Interviewer: The target is a bacterial nucleoside 2-deoxyribosyltransferase: MPIRRIYVASSWRNEFQPAIVNILRRAGHAVFDFRNPGNSLSGQFFKANAAGLSGGFHWSEIDKNWKQWSVEQYVAAMSNSLARKGFTQDMVALTKCDTCVLVAPCGRSAHLELGFAAGAGKRTVILLLPGAMPVMDPELMYKMATICTSVSALVNFLDLVPRWR

The starting design is a 91-residue minibinder: LLPVIDKLFDFIIKFAQAVQPVMDEDADDEDAEEYTPSQHRKFRRLSREYSRKYEKLVRKLVKSDDDREFAYSLFDSVMANFADKMKGKNR

The two are predicted to dock like this:
């Protein structure tokens, strides 16, 4: 009866990520959702912080003009209490997970998270749904993970494959 | 439920593919911060049509009330994400 501790890496702009989180939870996994880090029964496994980052972190919470930041403003913003809290929440979850699932398409942060999990010897999976990719942009480093091209393949793989390496 | 879930998700992807051209209308207007009233009307129409069709598909393929509620939540989460995007082009 493997209940996995899954870190879902994706993008705020990925329309399907919430549905994937729901499916993985329905399958009996504890799932960290970066959009809702303080949410649900899975919060016990990830020590979710109840103190106000219920919707996850975005730079606009510090400054709505973040797109116009200089490098110095960007670096200074990393010391902001909201940024530190958001980073700590994500890193605690990523450290405590046994499995990382990347839901493509997604950006830089999700790929860094997947790379960290792979380097730490955790089970890493990439969900590439046909028809969900707006532009084909192949990435060779995806070979570090198991690639699933359907929701059923993802659920079956996580049900059958041991968490350990 | 697994064979059924791929069919449901294929439908959800088709909905997303239908919405994308609506969101891409007037892409040449780089200064636009908001979607037009026409884009909002088209999105609402697509959402209603695909919601109705999705409900029929779920009732056809999914037997239990609990599984049906779950299946509805999958489409609803995707539609809600698009609705949030429709609030502003850089959301």
């Amino acid at each position: 009866m493997p209940i996995r501790r899954i870190y879902v890496a994706s993008s705020w702009r990925n329309e399907f990520q919430p549905a994937i989180v729901n499916i993985l939870r329905r399958a009996g996994h504890a799932v960290f959702d970066f959009r809702n880090p303080g949410n649900s029964l899975s919060g016990q496994f990830f020590k979710a912080n109840a103190a106000g980052l219920s919707g996850g972190f975005h730079w606009s919470e510090i400054d709505k003009n973040w797109k116009q930041w200089s490098v110095e403003q960007y670096v200074a913003a990393m010391s902001n209490s909201l940024a530190r809290k958001g980073f700590t929440q994500d890193m605690v979850a990523l450290t405590k997970c046994d499995t990382c699932v990347l839901v493509a398409p997604c950006g830089r942060s999700a790929h860094l998270e997947l790379g960290f999990a792979a380097g730490a010897g955790k089970r890493t999976v990439i969900l590439l749904l046909p028809g969900a990719m707006p532009v084909m942009d192949p990435e060779l480093m995806y070979k570090m993970a198991t690639i699933c091209t359907s929701v059923s393949a993802l659920v079956n793989f996580l049900d059958l494959v041991p968490r350990w390496r | 439920l697994l064979p059924v879930i791929d069919k449901l998700f294929d439908f959800i992807i088709k909905f997303a593919q239908a919405v994308q051209p609506v969101m891409d209308e007037d892409a040449d207007d780089e200064d636009a911060e908001e979607y037009t009233p026409s884009q909002h009307r088209k999105f609402r129409r697509l959402s209603r049509e695909y919601s109705r069709k999705y409900e029929k598909l779920v009732r056809k393929l999914v037997k239990s009330d609990d599984d049906r509620e779950f299946a509805y939540s999958l489409f609803d989460s995707v539609m809600a994400n698009f609705a949030d995007k429709m609030k502003g082009k850089n959301r």

Where do they meet?

Designer: Binder helices 1 and 3 cover a hydrophobic patch that includes target Phe16, Ala19, Ile23 and Val151, bordered by the charged Arg13, Glu15 and Arg26. Nothing here is measured; structures and binding effects are all computed.

Interviewer: What does the first mutation, F70Y, do?

Designer: Binder Phe70 rests against target Asn22, Ile23 and Arg26. Tyrosine is predicted to bind far more weakly. It loses Asn22, and binder Asp66 loses its salt bridge to Arg26, suggesting that the added hydroxyl fits poorly.

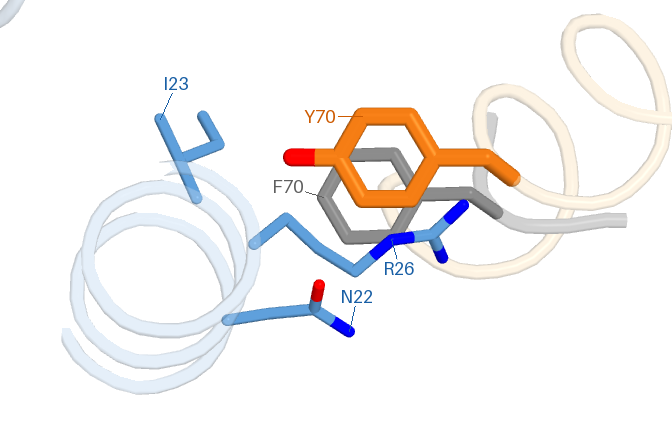
F70Y beside target Asn22, Ile23 and Arg26, with the old side chain gray, the new one orange and target residues blue. In every panel, a dashed line is a polar contact in that particular model; the text follows the consensus of the predictions, so the two can differ.

Interviewer: And L2I, on helix 1?

Designer: Binder Leu2 touches target Ser152 and Val155. Predicted affinity hardly moves, so leucine stays. The similarly sized isoleucine keeps both contacts.

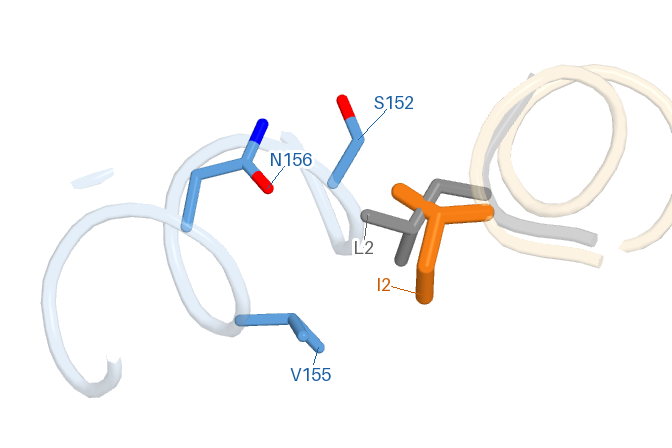
L2I with target Ser152, Val155 and Asn156.

Interviewer: What about F9S+D66A+S77K?

Designer: Binder Phe9 nestles among target Phe16, Ala19, Ile20, Ile23, Leu129 and Val151. Asp66 pairs with target Arg26, and Ser77 grazes target Pro18 and Ala19. The calculation strongly disfavors this step. Lys77 reaches Pro18, but Ser9 keeps only Phe16 and Ala66 gives up the salt bridge. Emptying the hydrophobic pocket is a plausible cause, though the mutations are not separated.

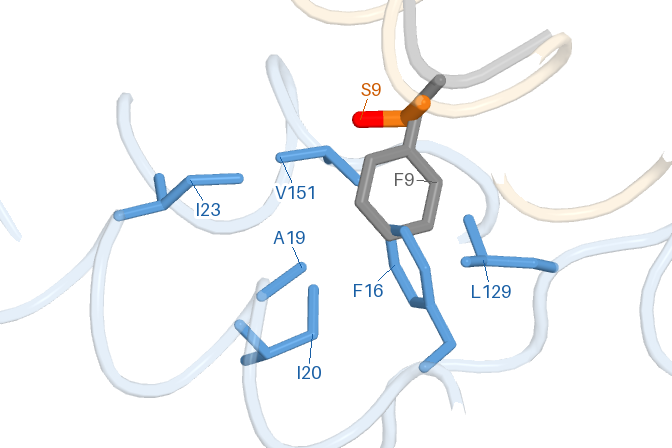
F9S amid target Phe16, Ala19, Ile20, Ile23, Leu129 and Val151.

Interviewer: How does V78A fare?

Designer: Binder Val78, on helix 3, lies against target Glu15 and Phe16. Alanine is expected to reduce affinity. It loses Phe16 and only brushes Glu15, probably being too small to fill the space.

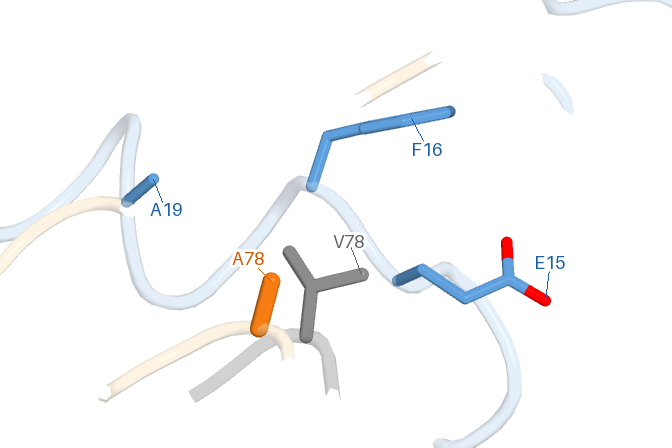
V78A near target Glu15, Phe16 and Ala19.

Interviewer: What happens with V78N+N81Y+R91D?

Designer: Besides Val78's packing, this involves binder Asn81, which touches target Glu15 and hydrogen-bonds to target Arg35 and the Asn14 backbone. Binder Arg91's backbone bonds to target Arg13. The trio is predicted to weaken binding. Asn78 and Tyr81 find hydrogen bonds to the target backbone, but Asp91 scarcely reaches Arg13, and binder Lys85 loses its Arg13 contacts and Glu15 salt bridge. The gains apparently fail to cover the losses.

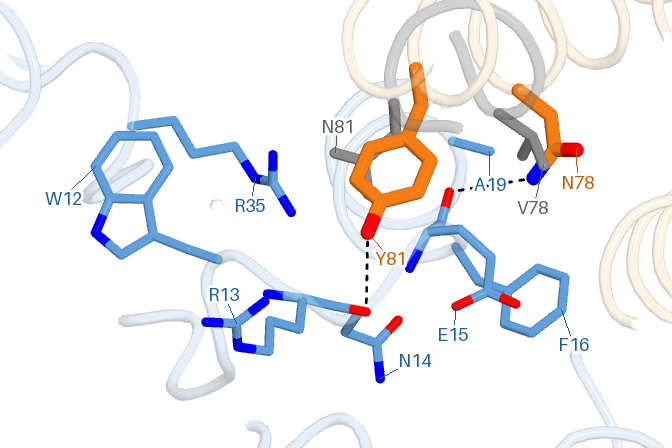
N81Y and V78N with target Arg13, Asn14, Glu15, Phe16 and Arg35.

Interviewer: And D67N?

Designer: Binder Asp67 forms a salt bridge with target Arg26. Computed binding is about the same, and aspartate is retained. Asparagine hydrogen-bonds to that arginine, which may suffice with binder Asp66 still supplying a charge.

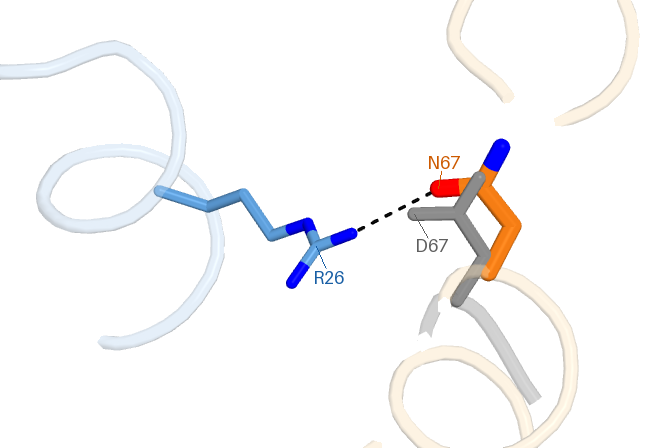
D67N beside target Arg26.

Interviewer: What does I13W do?

Designer: Binder Ile13, on helix 1, contacts target Phe16, Leu129 and Gly131. Tryptophan is expected to reduce affinity sharply. It trades Leu129 for target Ala132, while binder Ala16 loses Phe16 and binder Gln17 loses its hydrogen bond to the Gly131 backbone. The bulky ring likely pushes its neighbors off the target.

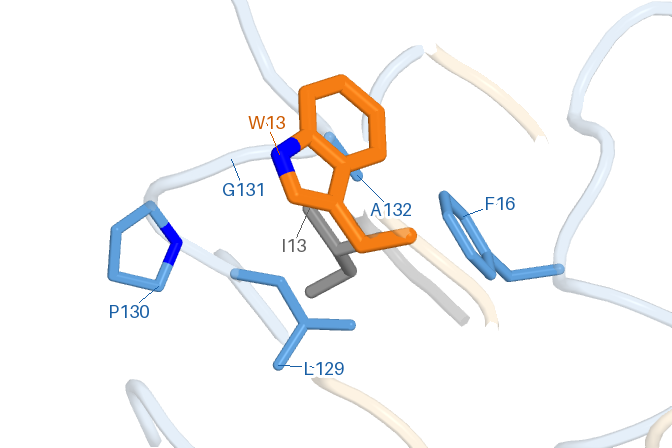
I13W with target Phe16, Leu129, Gly131 and Ala132.

Interviewer: What about K89R, in the binder's tail?

Designer: Lys89 only skims target Arg13. The calculation is indifferent, so lysine stays. The new arginine makes no lasting target contact.

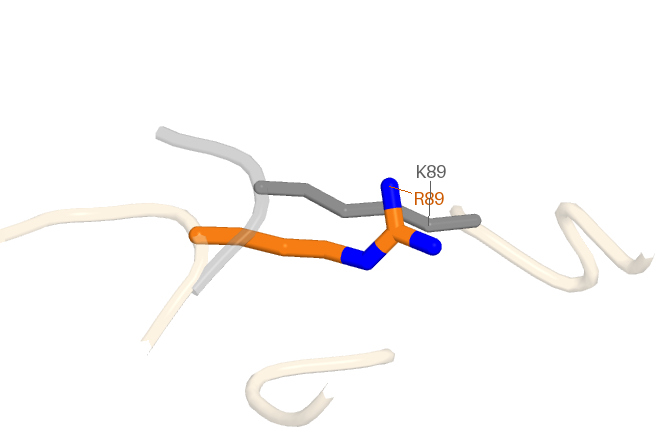
K89R, with no target residue near enough to draw.

Interviewer: And D6H?

Designer: Binder Asp6 hydrogen-bonds to the backbone of target Val151 and Ser152, and to the Ser152 side chain. The histidine variant is predicted to bind much more weakly. All those bonds vanish. A compact carboxylate can accept several hydrogen bonds at the start of a helix, an arrangement the ring presumably cannot copy.

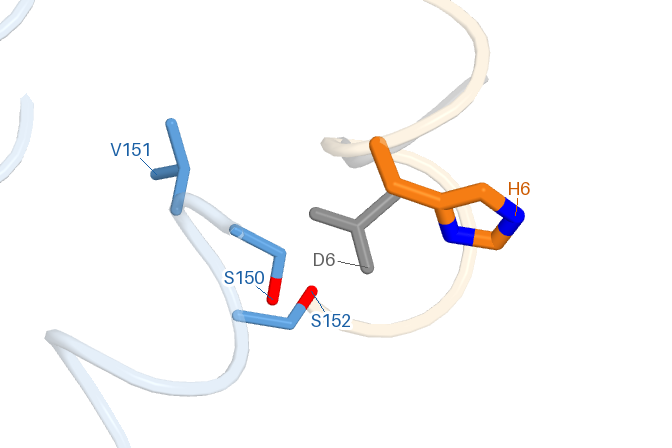
D6H near target Ser150, Val151 and Ser152.

Interviewer: How does S77E+N81D+K85A come out?

Designer: Binder Ser77 sits lightly by target Pro18 and Ala19, Asn81 bonds to target Asn14 and Arg35, and Lys85 engages target Arg13 and Glu15. This step is disfavored by the calculation. Glu77 bonds to target Asn22 and Asp81 pairs with Arg35, but Asp81 also lies close to Glu15, whose lysine partner is gone. Repulsion between the acids may contribute.

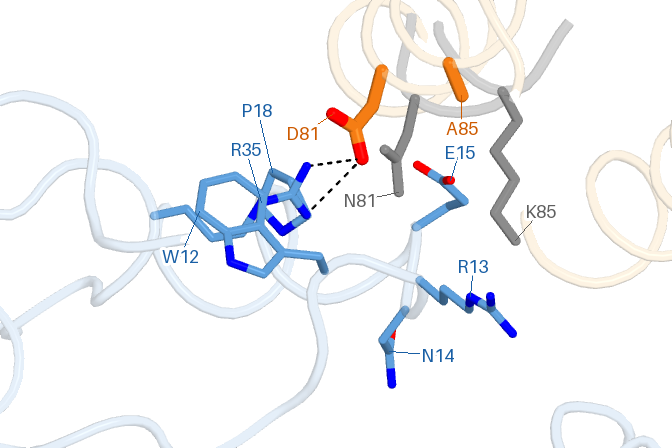
N81D and K85A with target Arg13, Asn14, Glu15 and Arg35.

Interviewer: What about N90D?

Designer: Binder Asn90 makes glancing contact with target Arg13 and Lys67. Predicted binding stays level, and the mutation is set aside. Aspartate gains a salt bridge to Arg13, perhaps worth little on a loop.

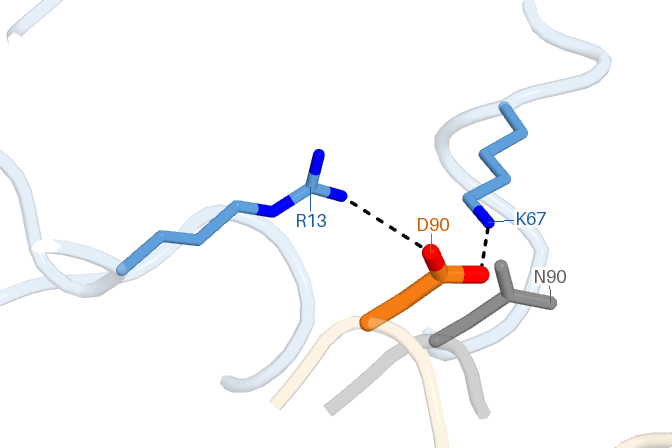
N90D near target Arg13 and Lys67.

Interviewer: And N81A?

Designer: Binder Asn81 has its hydrogen bonds to target Asn14 and Arg35 and leans on target Glu15. Alanine is predicted to bind more tightly, and this becomes the working design. It keeps only the Glu15 contact, and binder Lys85 loses its bond to the target Arg13 backbone. The contacts don't explain the gain; alanine's helix preference or a lower cost of shedding water might.

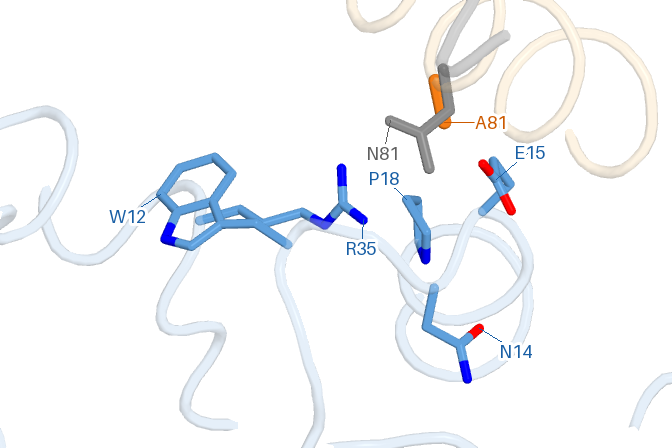
N81A with target Asn14, Glu15 and Arg35.

Interviewer: From there, what does F9Y+L74D+F82H do?

Designer: Binder Phe9 fills its pocket, Leu74 covers target Ala19 and Ile23, and Phe82 meets target Glu15. The combination is predicted to weaken binding greatly. His82 keeps Glu15, but Tyr9 loses target Phe16, Ile20 and Leu129. Asp74 pairs with target Arg26, which parts from binder Asp66 and Asp67. Polar groups probably suit this hydrophobic patch poorly, though no single mutation can be blamed.

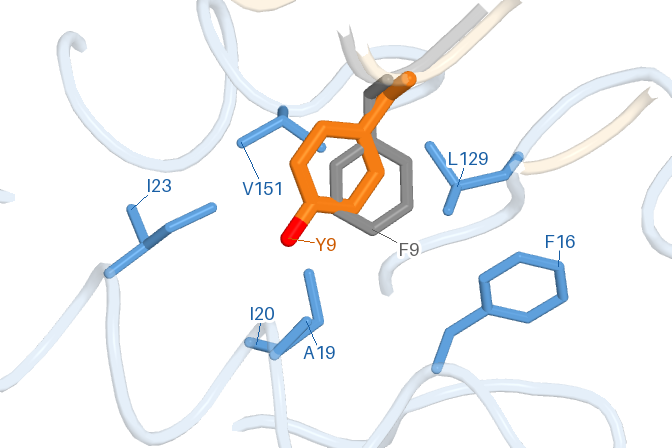
F9Y amid target Phe16, Ala19, Ile20, Ile23, Leu129 and Val151.

Interviewer: What about D67E?

Designer: Binder Asp67 pairs with target Arg26. Expected affinity is essentially unchanged, as is the working design. Glutamate hardly contacts the arginine, so this particular bridge seems dispensable.

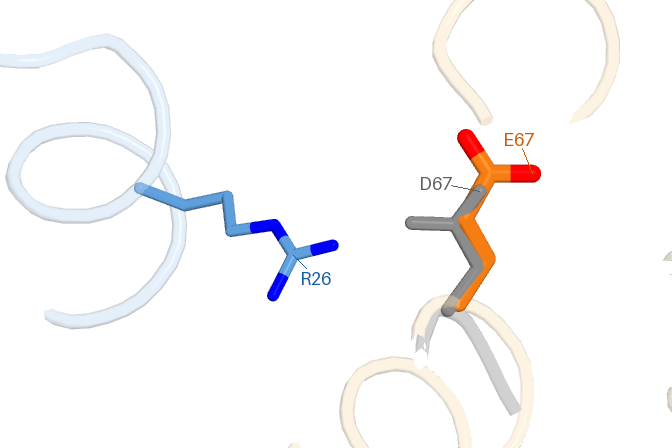
D67E beside target Arg26.

Interviewer: And S77A+F82L+R91L?

Designer: Binder Ser77 now grazes target Pro18, Ala19 and Asn22, Phe82 rests on target Glu15, and Arg91 brushes target Trp12 and Arg13. The set is expected to enhance affinity, and all three join the working design. Ala77 settles against Pro18, Leu82 keeps Glu15, and Leu91 stays marginal. Binder Ala16 also gains Glu15, and binder Lys85 regains its Arg13 backbone bond. The helices may seat more snugly, but the credit belongs to the set.

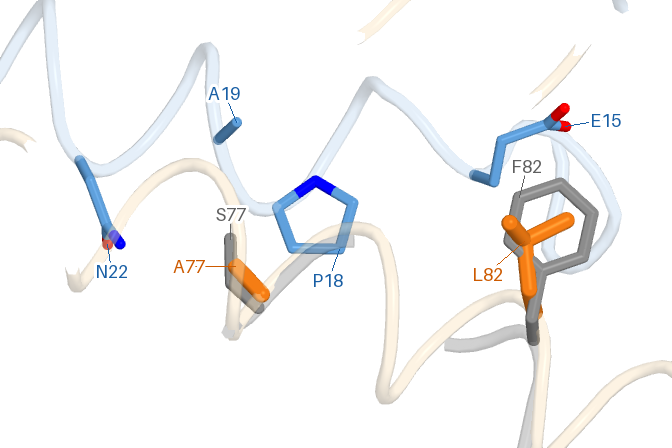
S77A and F82L with target Glu15, Pro18, Ala19 and Asn22.

Interviewer: How does A77Q+N90Q+L91S fare?

Designer: Binder Ala77 touches target Pro18, while Asn90 and Leu91 skim target Arg13. The calculation shows no real preference, so none is kept. Gln77 holds Pro18 and adds a hydrogen bond to target Asn22, while both tail residues stay largely disengaged. The new bond may merely replace one to water.

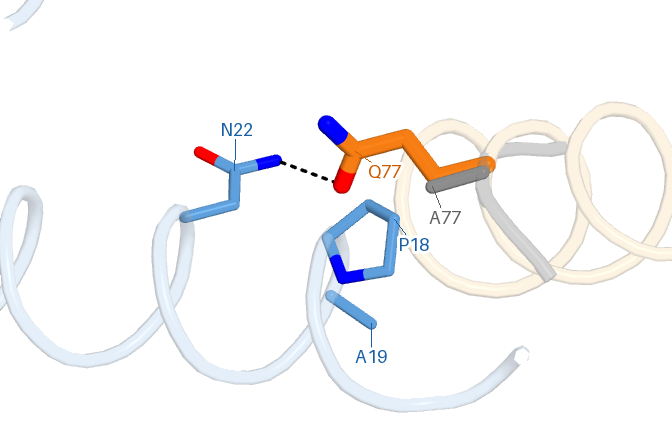
A77Q near target Pro18, Ala19 and Asn22.

Interviewer: What happens with V78R?

Designer: Binder Val78 still sits against target Glu15 and Phe16. Arginine is predicted to bind more weakly. It forms a salt bridge with Glu15 but loses Phe16, and binder Ala16 and Leu82 lose Glu15. Alanine and asparagine also gave up Phe16, suggesting that this nonpolar contact matters.

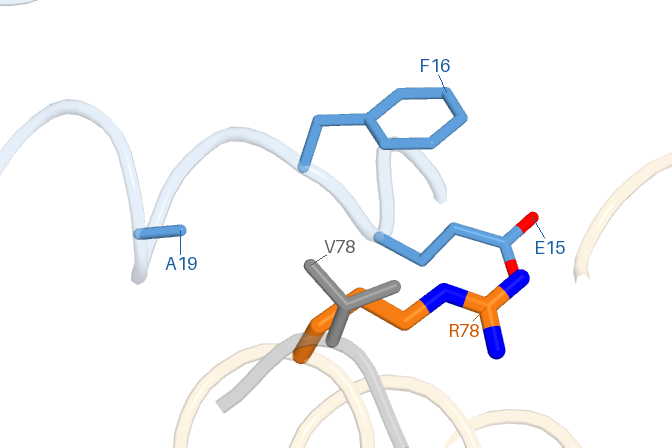
V78R with target Glu15, Phe16 and Ala19.

Interviewer: And I13R?

Designer: Binder Ile13 lies against target Phe16, Leu129 and Gly131. Modelled binding is about equal, and isoleucine stays. Arginine contacts target Phe16 and Pro130, while binder Gln17 loses its Gly131 bond. Tryptophan also lost that bond and Leu129, so its penalty more likely reflects rigid bulk, where arginine can bend aside.

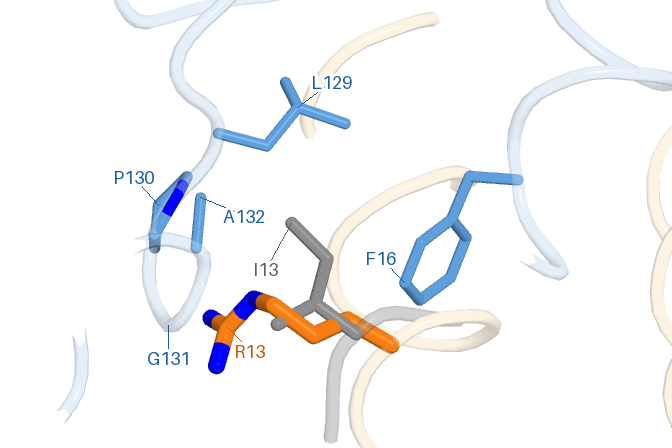
I13R near target Phe16, Leu129, Pro130 and Gly131.

Interviewer: Which design comes out best overall?

Designer: The one carrying S77A+N81A+F82L+R91L: LLPVIDKLFDFIIKFAQAVQPVMDEDADDEDAEEYTPSQHRKFRRLSREYSRKYEKLVRKLVKSDDDREFAYSLFDAVMAALADKMKGKNL

It is predicted to bind far more tightly than the start, and its interface is modelled with confidence.

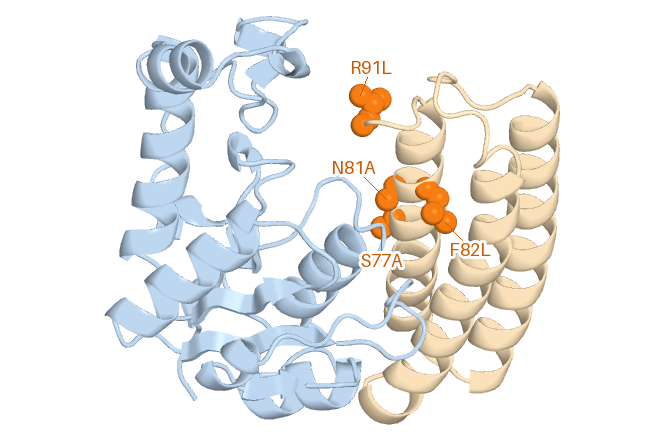
The final complex, with the target pale blue, the binder pale orange and side chains that differ from the start as orange spheres.

Interviewer: What does this target want from a binder?

Designer: The predictions favor a hydrophobic core with a polar anchor. On the binder, that means phenylalanine at 70 against target Ile23 and Arg26, valine at 78 against target Phe16, and aspartate at 6 bonding to target Val151 and Ser152. Binder Phe9 and Leu74 on the hydrophobic patch, and Lys85 opposite target Glu15, also look worth keeping, though that evidence comes from combined mutations.

Along binder helix 3, the calculation favors alanine at 81, and alanine at 77 with leucine at 82 as part of a set with Leu91. Binder positions 2, 67, 89 and 90 tolerate the similar residues tried, and 13 accepts isoleucine or flexible arginine. The predictions argue against tryptophan at 13, tyrosine at 70, histidine at 6, and shrinking the core side chains or trading their packing for polar contacts.